Designing a minibinder against an acylphosphatase

The target is an acylphosphatase from Actinomycetota, possibly one domain of the full protein. Its site combines a helix, strand residues and neighboring loops, and offers several arginines alongside nonpolar surfaces.

Target sequence: MTRTADPAPTPNGEVRVHLRVEGHVQGVFYRATTQRTAREHGTTGWIRNRPDGTVELEVQGPADAVEGVVAFCRTGPSDARVVQVLVDDRPTVDGEEDFEVR

Starting binder, 89 residues: MRFRVRLRDGDEVFEFELEAESEEEVDEIYERSGLFNYSSEMEKLYLEGKLTPEEAEREQKKFEELARVYRKLWRAAREALRRAKEAAQ

On the target, the loop from Gln26 to Phe29 leads into a helix bearing Arg31, Ala32 and Arg36, while Arg48 and Arg50 lie on a strand that ends at the Pro51 loop. All structures and binding effects here come from computation, not measurement. Each candidate makes substitutions in the template, the best binder so far, and is compared with it.

1. What does S40D/E43R, in the binder's second helix, do to the complex? It is predicted to destabilize it greatly, and no reliable binding mode emerges. In the template, Ser40 hydrogen-bonds to target Arg31, while Glu43 forms a salt bridge with that arginine and a hydrogen bond to the backbone of target Ala32. Reversing the charge at 43 could cause repulsion, although the two substitutions cannot be judged separately.

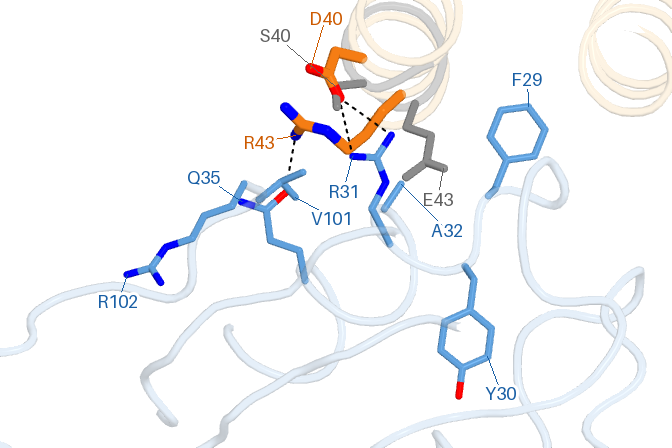
S40D/E43R near target Phe29, Arg31 and Ala32, with old side chains in gray, new ones in orange and target residues in blue. The close-ups each come from a single predicted structure, whose polar contacts are dashed; the description keeps to bonds found in a majority of the models.

2. How does E31Y/R71Y, in the first and third helices, compare? Predicted affinity is far lower, with no dependable placement of the binder. The candidate gives up the salt bridges from Glu31 to target Arg48 and Arg50, whereas Arg71 only grazes the target. The rigid rings may be hard to accommodate, but either could be responsible.

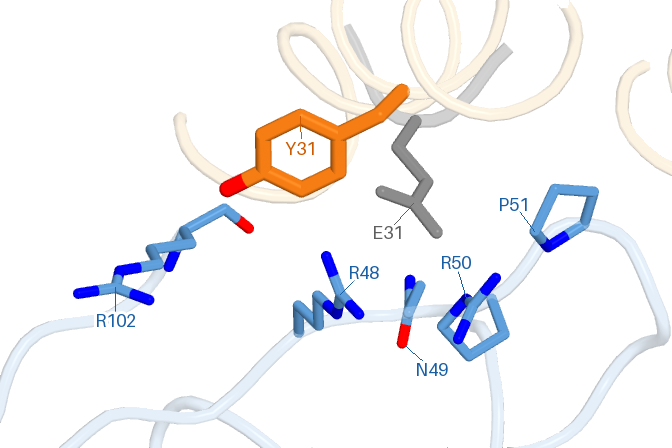
E31Y, overlaid on the template's pose, beside target Arg48, Arg50 and Pro51.

3. What follows from Y30Q/Q60P, also in the first and third helices? Predicted affinity decreases. Gln30 lies against target Pro51 as the tyrosine did. Pro60 keeps contact with target Val28 but loses Phe29 and the hydrogen bond to Asp79, although binder Glu59 now reaches Phe29. Proline also disrupts helices, making it a plausible but unproven cause.

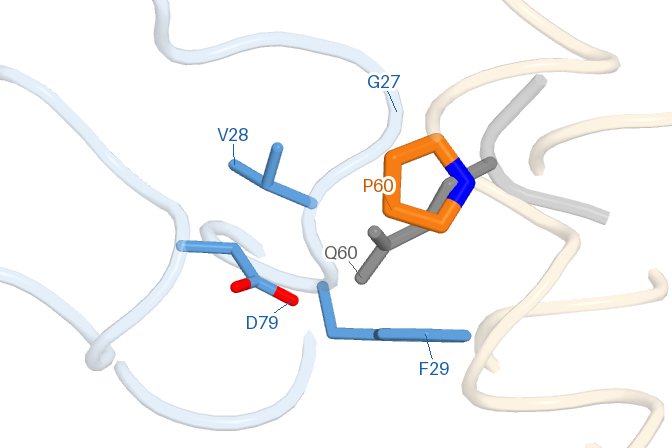
Q60P near target Val28, Phe29 and Asp79.

4. Where does Y46E/E64W, in the second and third helices, leave the design? The pair is computed to be highly unfavorable, and the binder's position becomes uncertain. Tyr46 rests against target Phe29 in the template, and Glu64 hydrogen-bonds to target His24. Putting a charge beside the phenyl ring and bulk in place of a polar partner could each be costly.

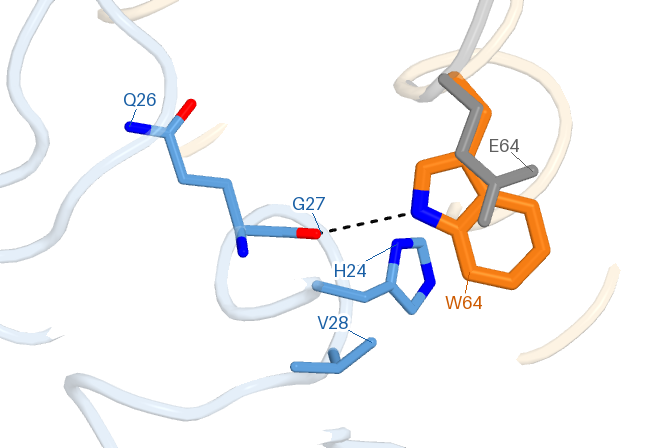
E64W near target His24 and Gln26.

5. What is the effect of F36N/E41R in the second helix? It is predicted to stabilize the complex, and this candidate becomes the template. Phe36 lies against target Asn49, Arg50 and Pro51, whereas Asn36 merely brushes target Arg31, Asn49 and Arg102. Neither residue at 41 makes lasting contact. These contacts do not explain the gain, and neither substitution can claim it alone.

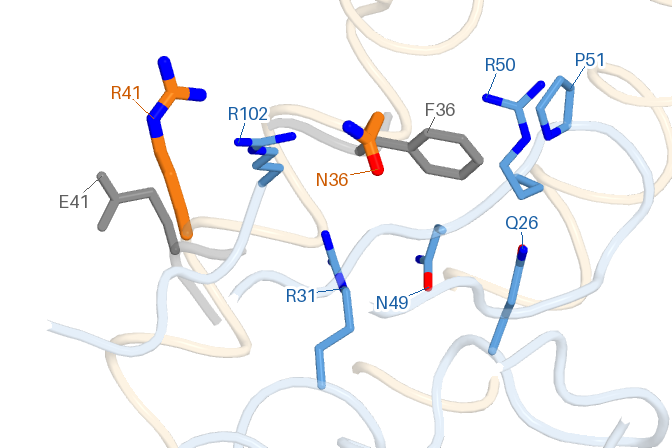
F36N/E41R with target Arg31, Asn49, Arg50, Pro51 and Arg102.

6. How does the third helix respond to A56E/R71V? Predicted affinity is lower. In the current template Arg71 hydrogen-bonds to target Gln26, but Val71 cannot, and only skims target Pro51. Glu56 keeps the alanine's contact with target Phe29 while bringing a charge to a nonpolar surface. Both may contribute.

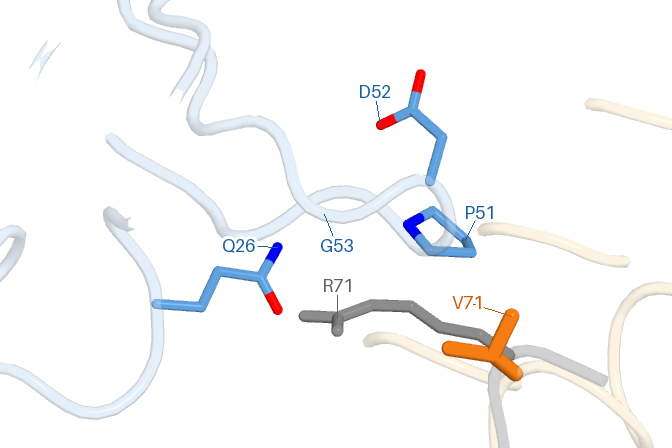
R71V near target Gln26 and Pro51.

7. What about E64L/R71W in the same helix? This pair is computed to be unfavorable. Trp71 preserves the hydrogen bond to target Gln26 and adds packing against Gln26, Pro51 and Gly53. However, Leu64 loses the hydrogen bond to target His24, and binder Trp74 loses contact with target Asp52. The added packing apparently fails to offset the other changes.

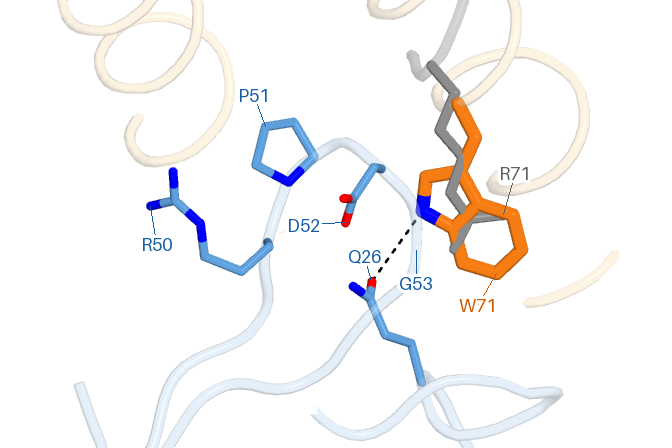
R71W beside target Gln26, Pro51 and Gly53.

8. What happens with E31M alone in the first helix? Predicted affinity increases, and the substitution is carried forward. Glu31 forms salt bridges with target Arg48 and Arg50; Met31 instead lies along both arginines and reaches target Pro51. Arginine has a hydrocarbon stem beneath its charged tip, and covering those stems with a flexible nonpolar chain may be worth more than the ion pairs.

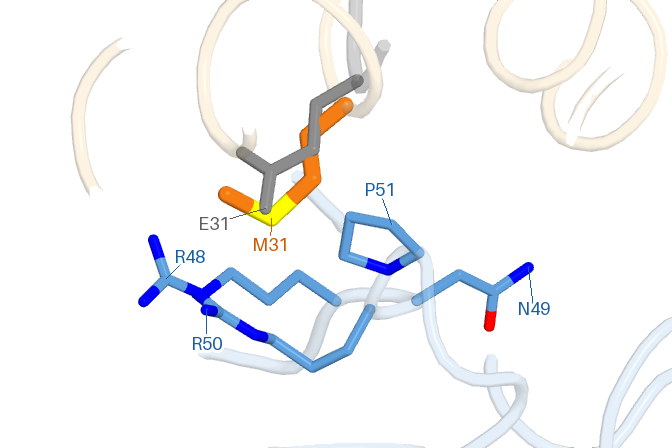
E31M beside target Arg48, Arg50 and Pro51.

9. How does S39T/A56S, in the second and third helices, fare? Predicted affinity is about the same, and the template stays. Thr39 loses the serine's hydrogen bond to target Arg31, and binder Glu43 loses its bonds to the backbone of target Arg31 and Ala32. Ser56 still touches target Phe29, and binder Gln60 gains contact with target Val28. Gains and losses may roughly cancel.

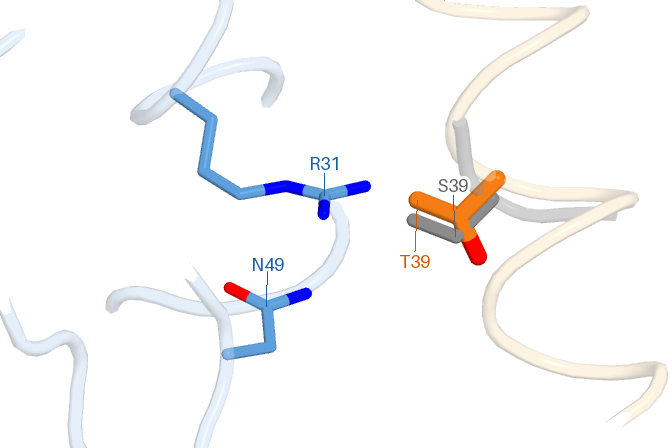
S39T near target Arg31 and Asn49.

10. What comes of S40N/A77S, in those same helices? The pair is computed to be favorable and joins the template. Asn40 hydrogen-bonds to target Arg31 as the serine did, and position 77 has no persistent target contact before or after. Elsewhere, binder Met42 settles against target Gly27 and Phe29, while binder Asn36 gives up a hydrogen bond it had formed with target Arg31. The new packing may explain the gain, though which substitution produces it is unresolved.

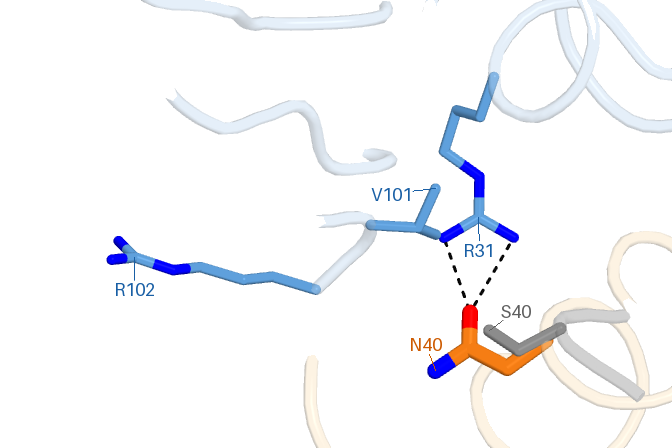
S40N near target Arg31, Val101 and Arg102.

11. What does E43W do in the second helix? Predicted affinity decreases sharply. Glu43 fits against target Phe29, Arg31 and Ala32 and hydrogen-bonds to the Ala32 backbone. Trp43 touches Ala32 and Val101 but loses the rest. This spot probably suits a slender hydrogen-bond acceptor, whose negative charge also complements target Arg31.

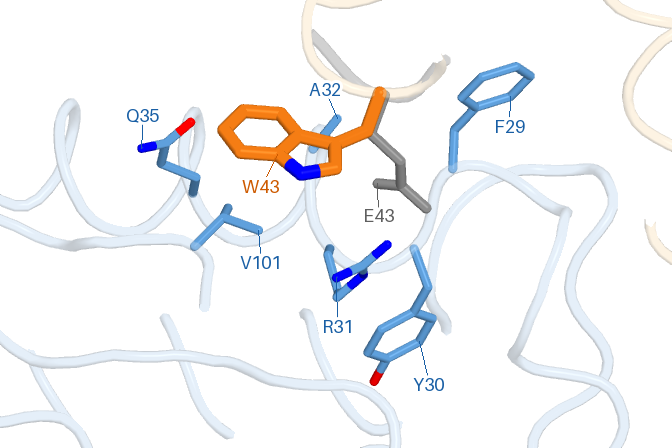
E43W among target Phe29, Arg31, Ala32 and Val101.

12. What is the result of Y46G, one turn further along? It is predicted to destabilize the complex. Tyr46 covers target Phe29 and Thr33, while glycine scarcely reaches Phe29. Binder Glu43 also loses packing against target Ala32, although binder Asn36 regains its bond to target Arg31. The missing ring and glycine's poor helix propensity are both likely costs.

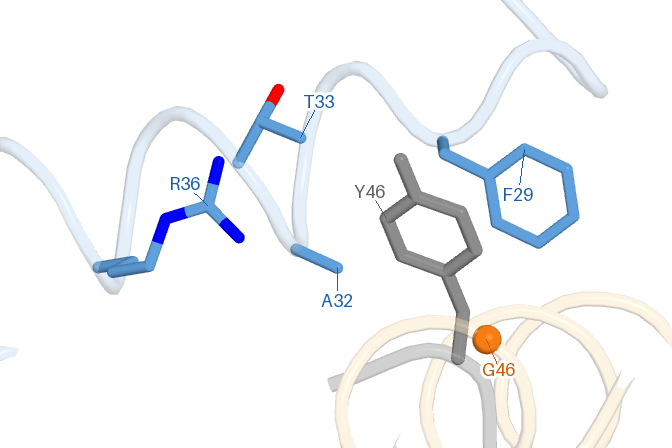
Y46G near target Phe29 and Thr33.

13. How does F63N in the third helix affect binding? Predicted affinity is much lower. Phe63 lies across target Gln26 and Gly27, but Asn63 touches only Gly27, and binder Met42 loses its contacts with target Gly27 and Phe29. Glycine leaves the backbone exposed for a flat ring to cover, and that ring may also hold Met42 in place.

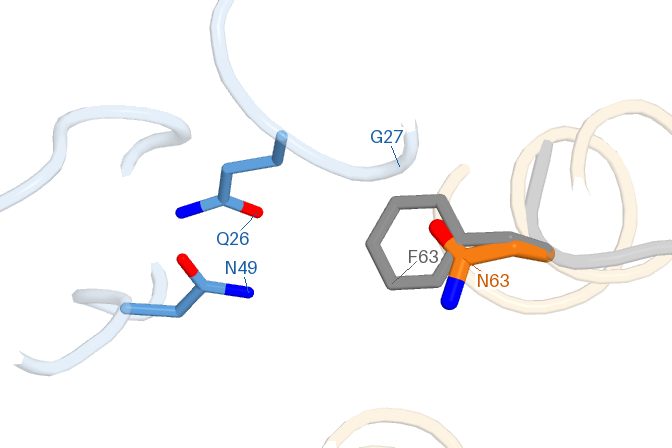
F63N beside target Gln26 and Gly27.

14. And F16L, in the binder's second strand? Predicted affinity is essentially unchanged, so the template is retained. Neither side chain makes sustained contact with the target, and exchanging one hydrophobic residue for another here appears to be tolerated.

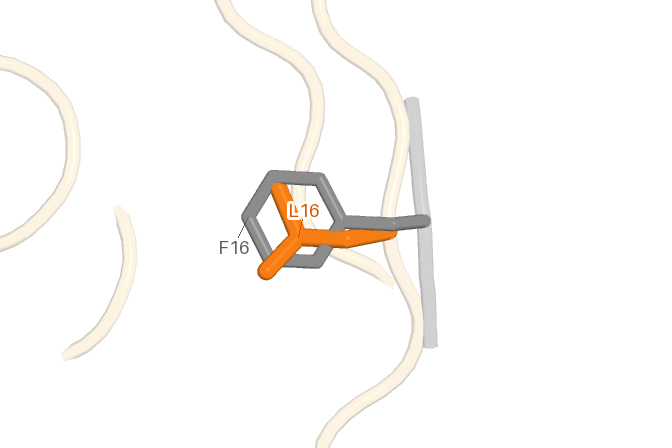
F16L, with no target residue near enough to be drawn.

15. What does L51R/Q60M, in a loop and the third helix, bring? The pair is computed to be roughly neutral and is not adopted. Arg51 loses the leucine's contact with target Phe29. Met60 replaces the hydrogen bond to target Asp79 with packing against Val28, Phe29 and Asp79. Binder Glu64 gains a hydrogen bond to target His24, while binder Glu43 loses packing against target Arg31. These exchanges may balance out.

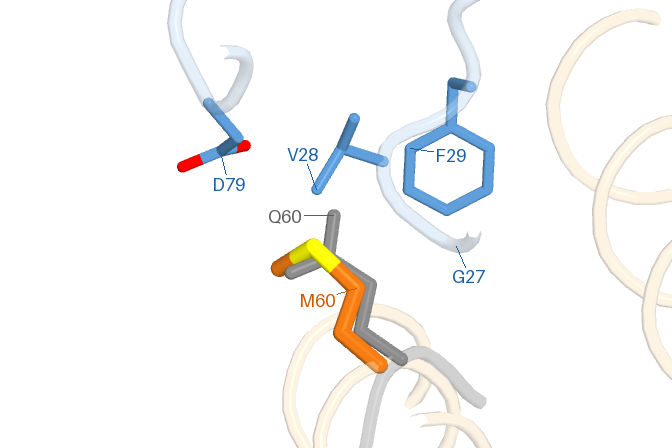
Q60M near target Val28, Phe29 and Asp79.

16. How does A56L/W74L in the third helix perform? It is predicted to destabilize the complex severely, leaving no trustworthy bound arrangement. In the template, Ala56 touches target Phe29 and Trp74 covers target Pro51 and Asp52. The candidate adds bulk at one end of the interface and removes a broad ring at the other, and either could matter.

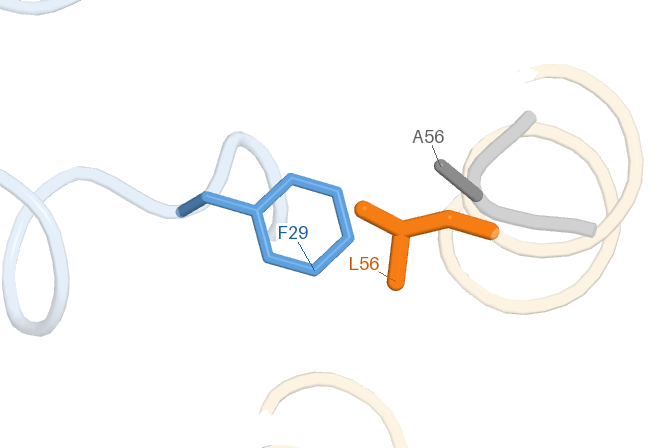
A56L, overlaid on the template's pose, beside target Phe29.

17. What happens with E43Y in the second helix? Predicted affinity decreases. Tyr43 keeps contact with target Phe29 but loses Arg31, Ala32 and the backbone hydrogen bond. The penalty is milder than with tryptophan, yet both results suggest that a ring cannot reproduce the glutamate's polar fit.

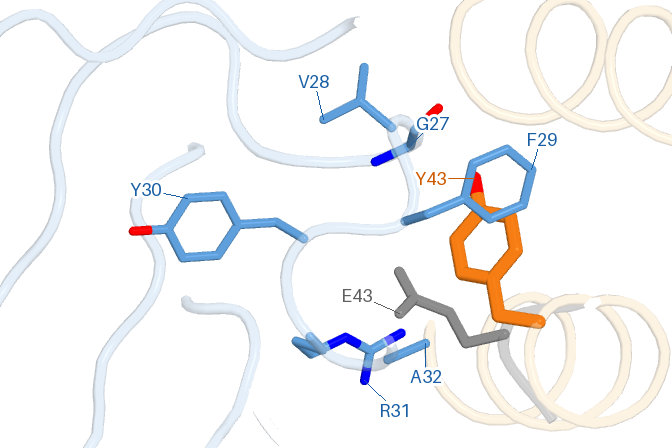
E43Y near target Phe29, Arg31 and Ala32.

18. What does A56L do on its own? It is computed to be unfavorable. Leucine touches target Phe29 just as alanine does, so the contacts alone give no reason. Crowding is plausible, since serine was tolerated in one pair and glutamate appeared in a pair with lower predicted affinity. The larger loss in candidate 16 suggests that W74L carries a further cost.

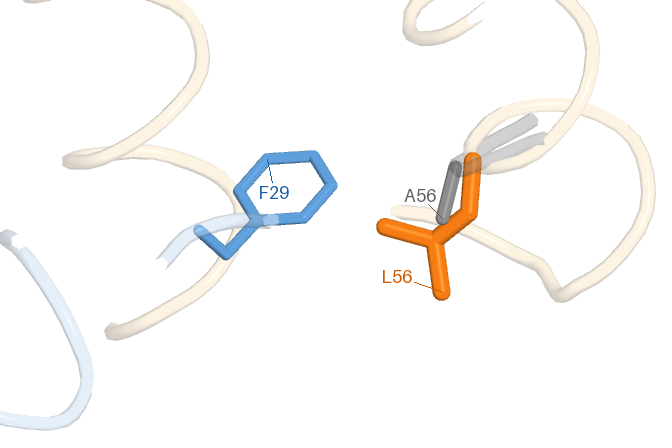
A56L beside target Phe29.

The best design overall is candidate 10, which carries E31M/F36N/S40N/E41R/A77S. Its predicted affinity is far higher than that of the starting binder, and its interface is modelled with confidence.

Final binder: MRFRVRLRDGDEVFEFELEAESEEEVDEIYMRSGLNNYSNRMEKLYLEGKLTPEEAEREQKKFEELARVYRKLWRASREALRRAKEAAQ

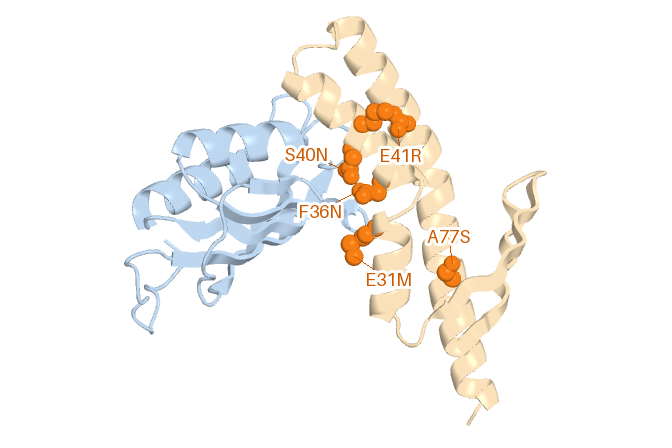
The final complex, with the target in pale blue, the binder in pale orange and side chains that differ from the start as orange spheres.

The predictions favor a binder that surrounds the target's Gln26 to Phe29 loop with aromatic and nonpolar side chains. Binder Phe63 and Tyr46 have the clearest support, with Met42 alongside and a small residue preferred at 56. At the start of the target helix they favor polar partners: binder Glu43 for the Ala32 backbone, and Ser39 and Asn40 for target Arg31.

Around target Arg48, Arg50 and Pro51, flexible methionine is preferred to glutamate at binder position 31. Binder Glu24 and Asp27 supply salt bridges to target Arg50, while binder Tyr30 and Trp74 cover target Pro51.

The predictions argue against rings at binder position 43, leucine at 56, and stripping the aromatic side chains from 46 or 63. On the less direct evidence of paired substitutions, they also discourage a positive charge at 43, proline at 60 and shrinking Trp74.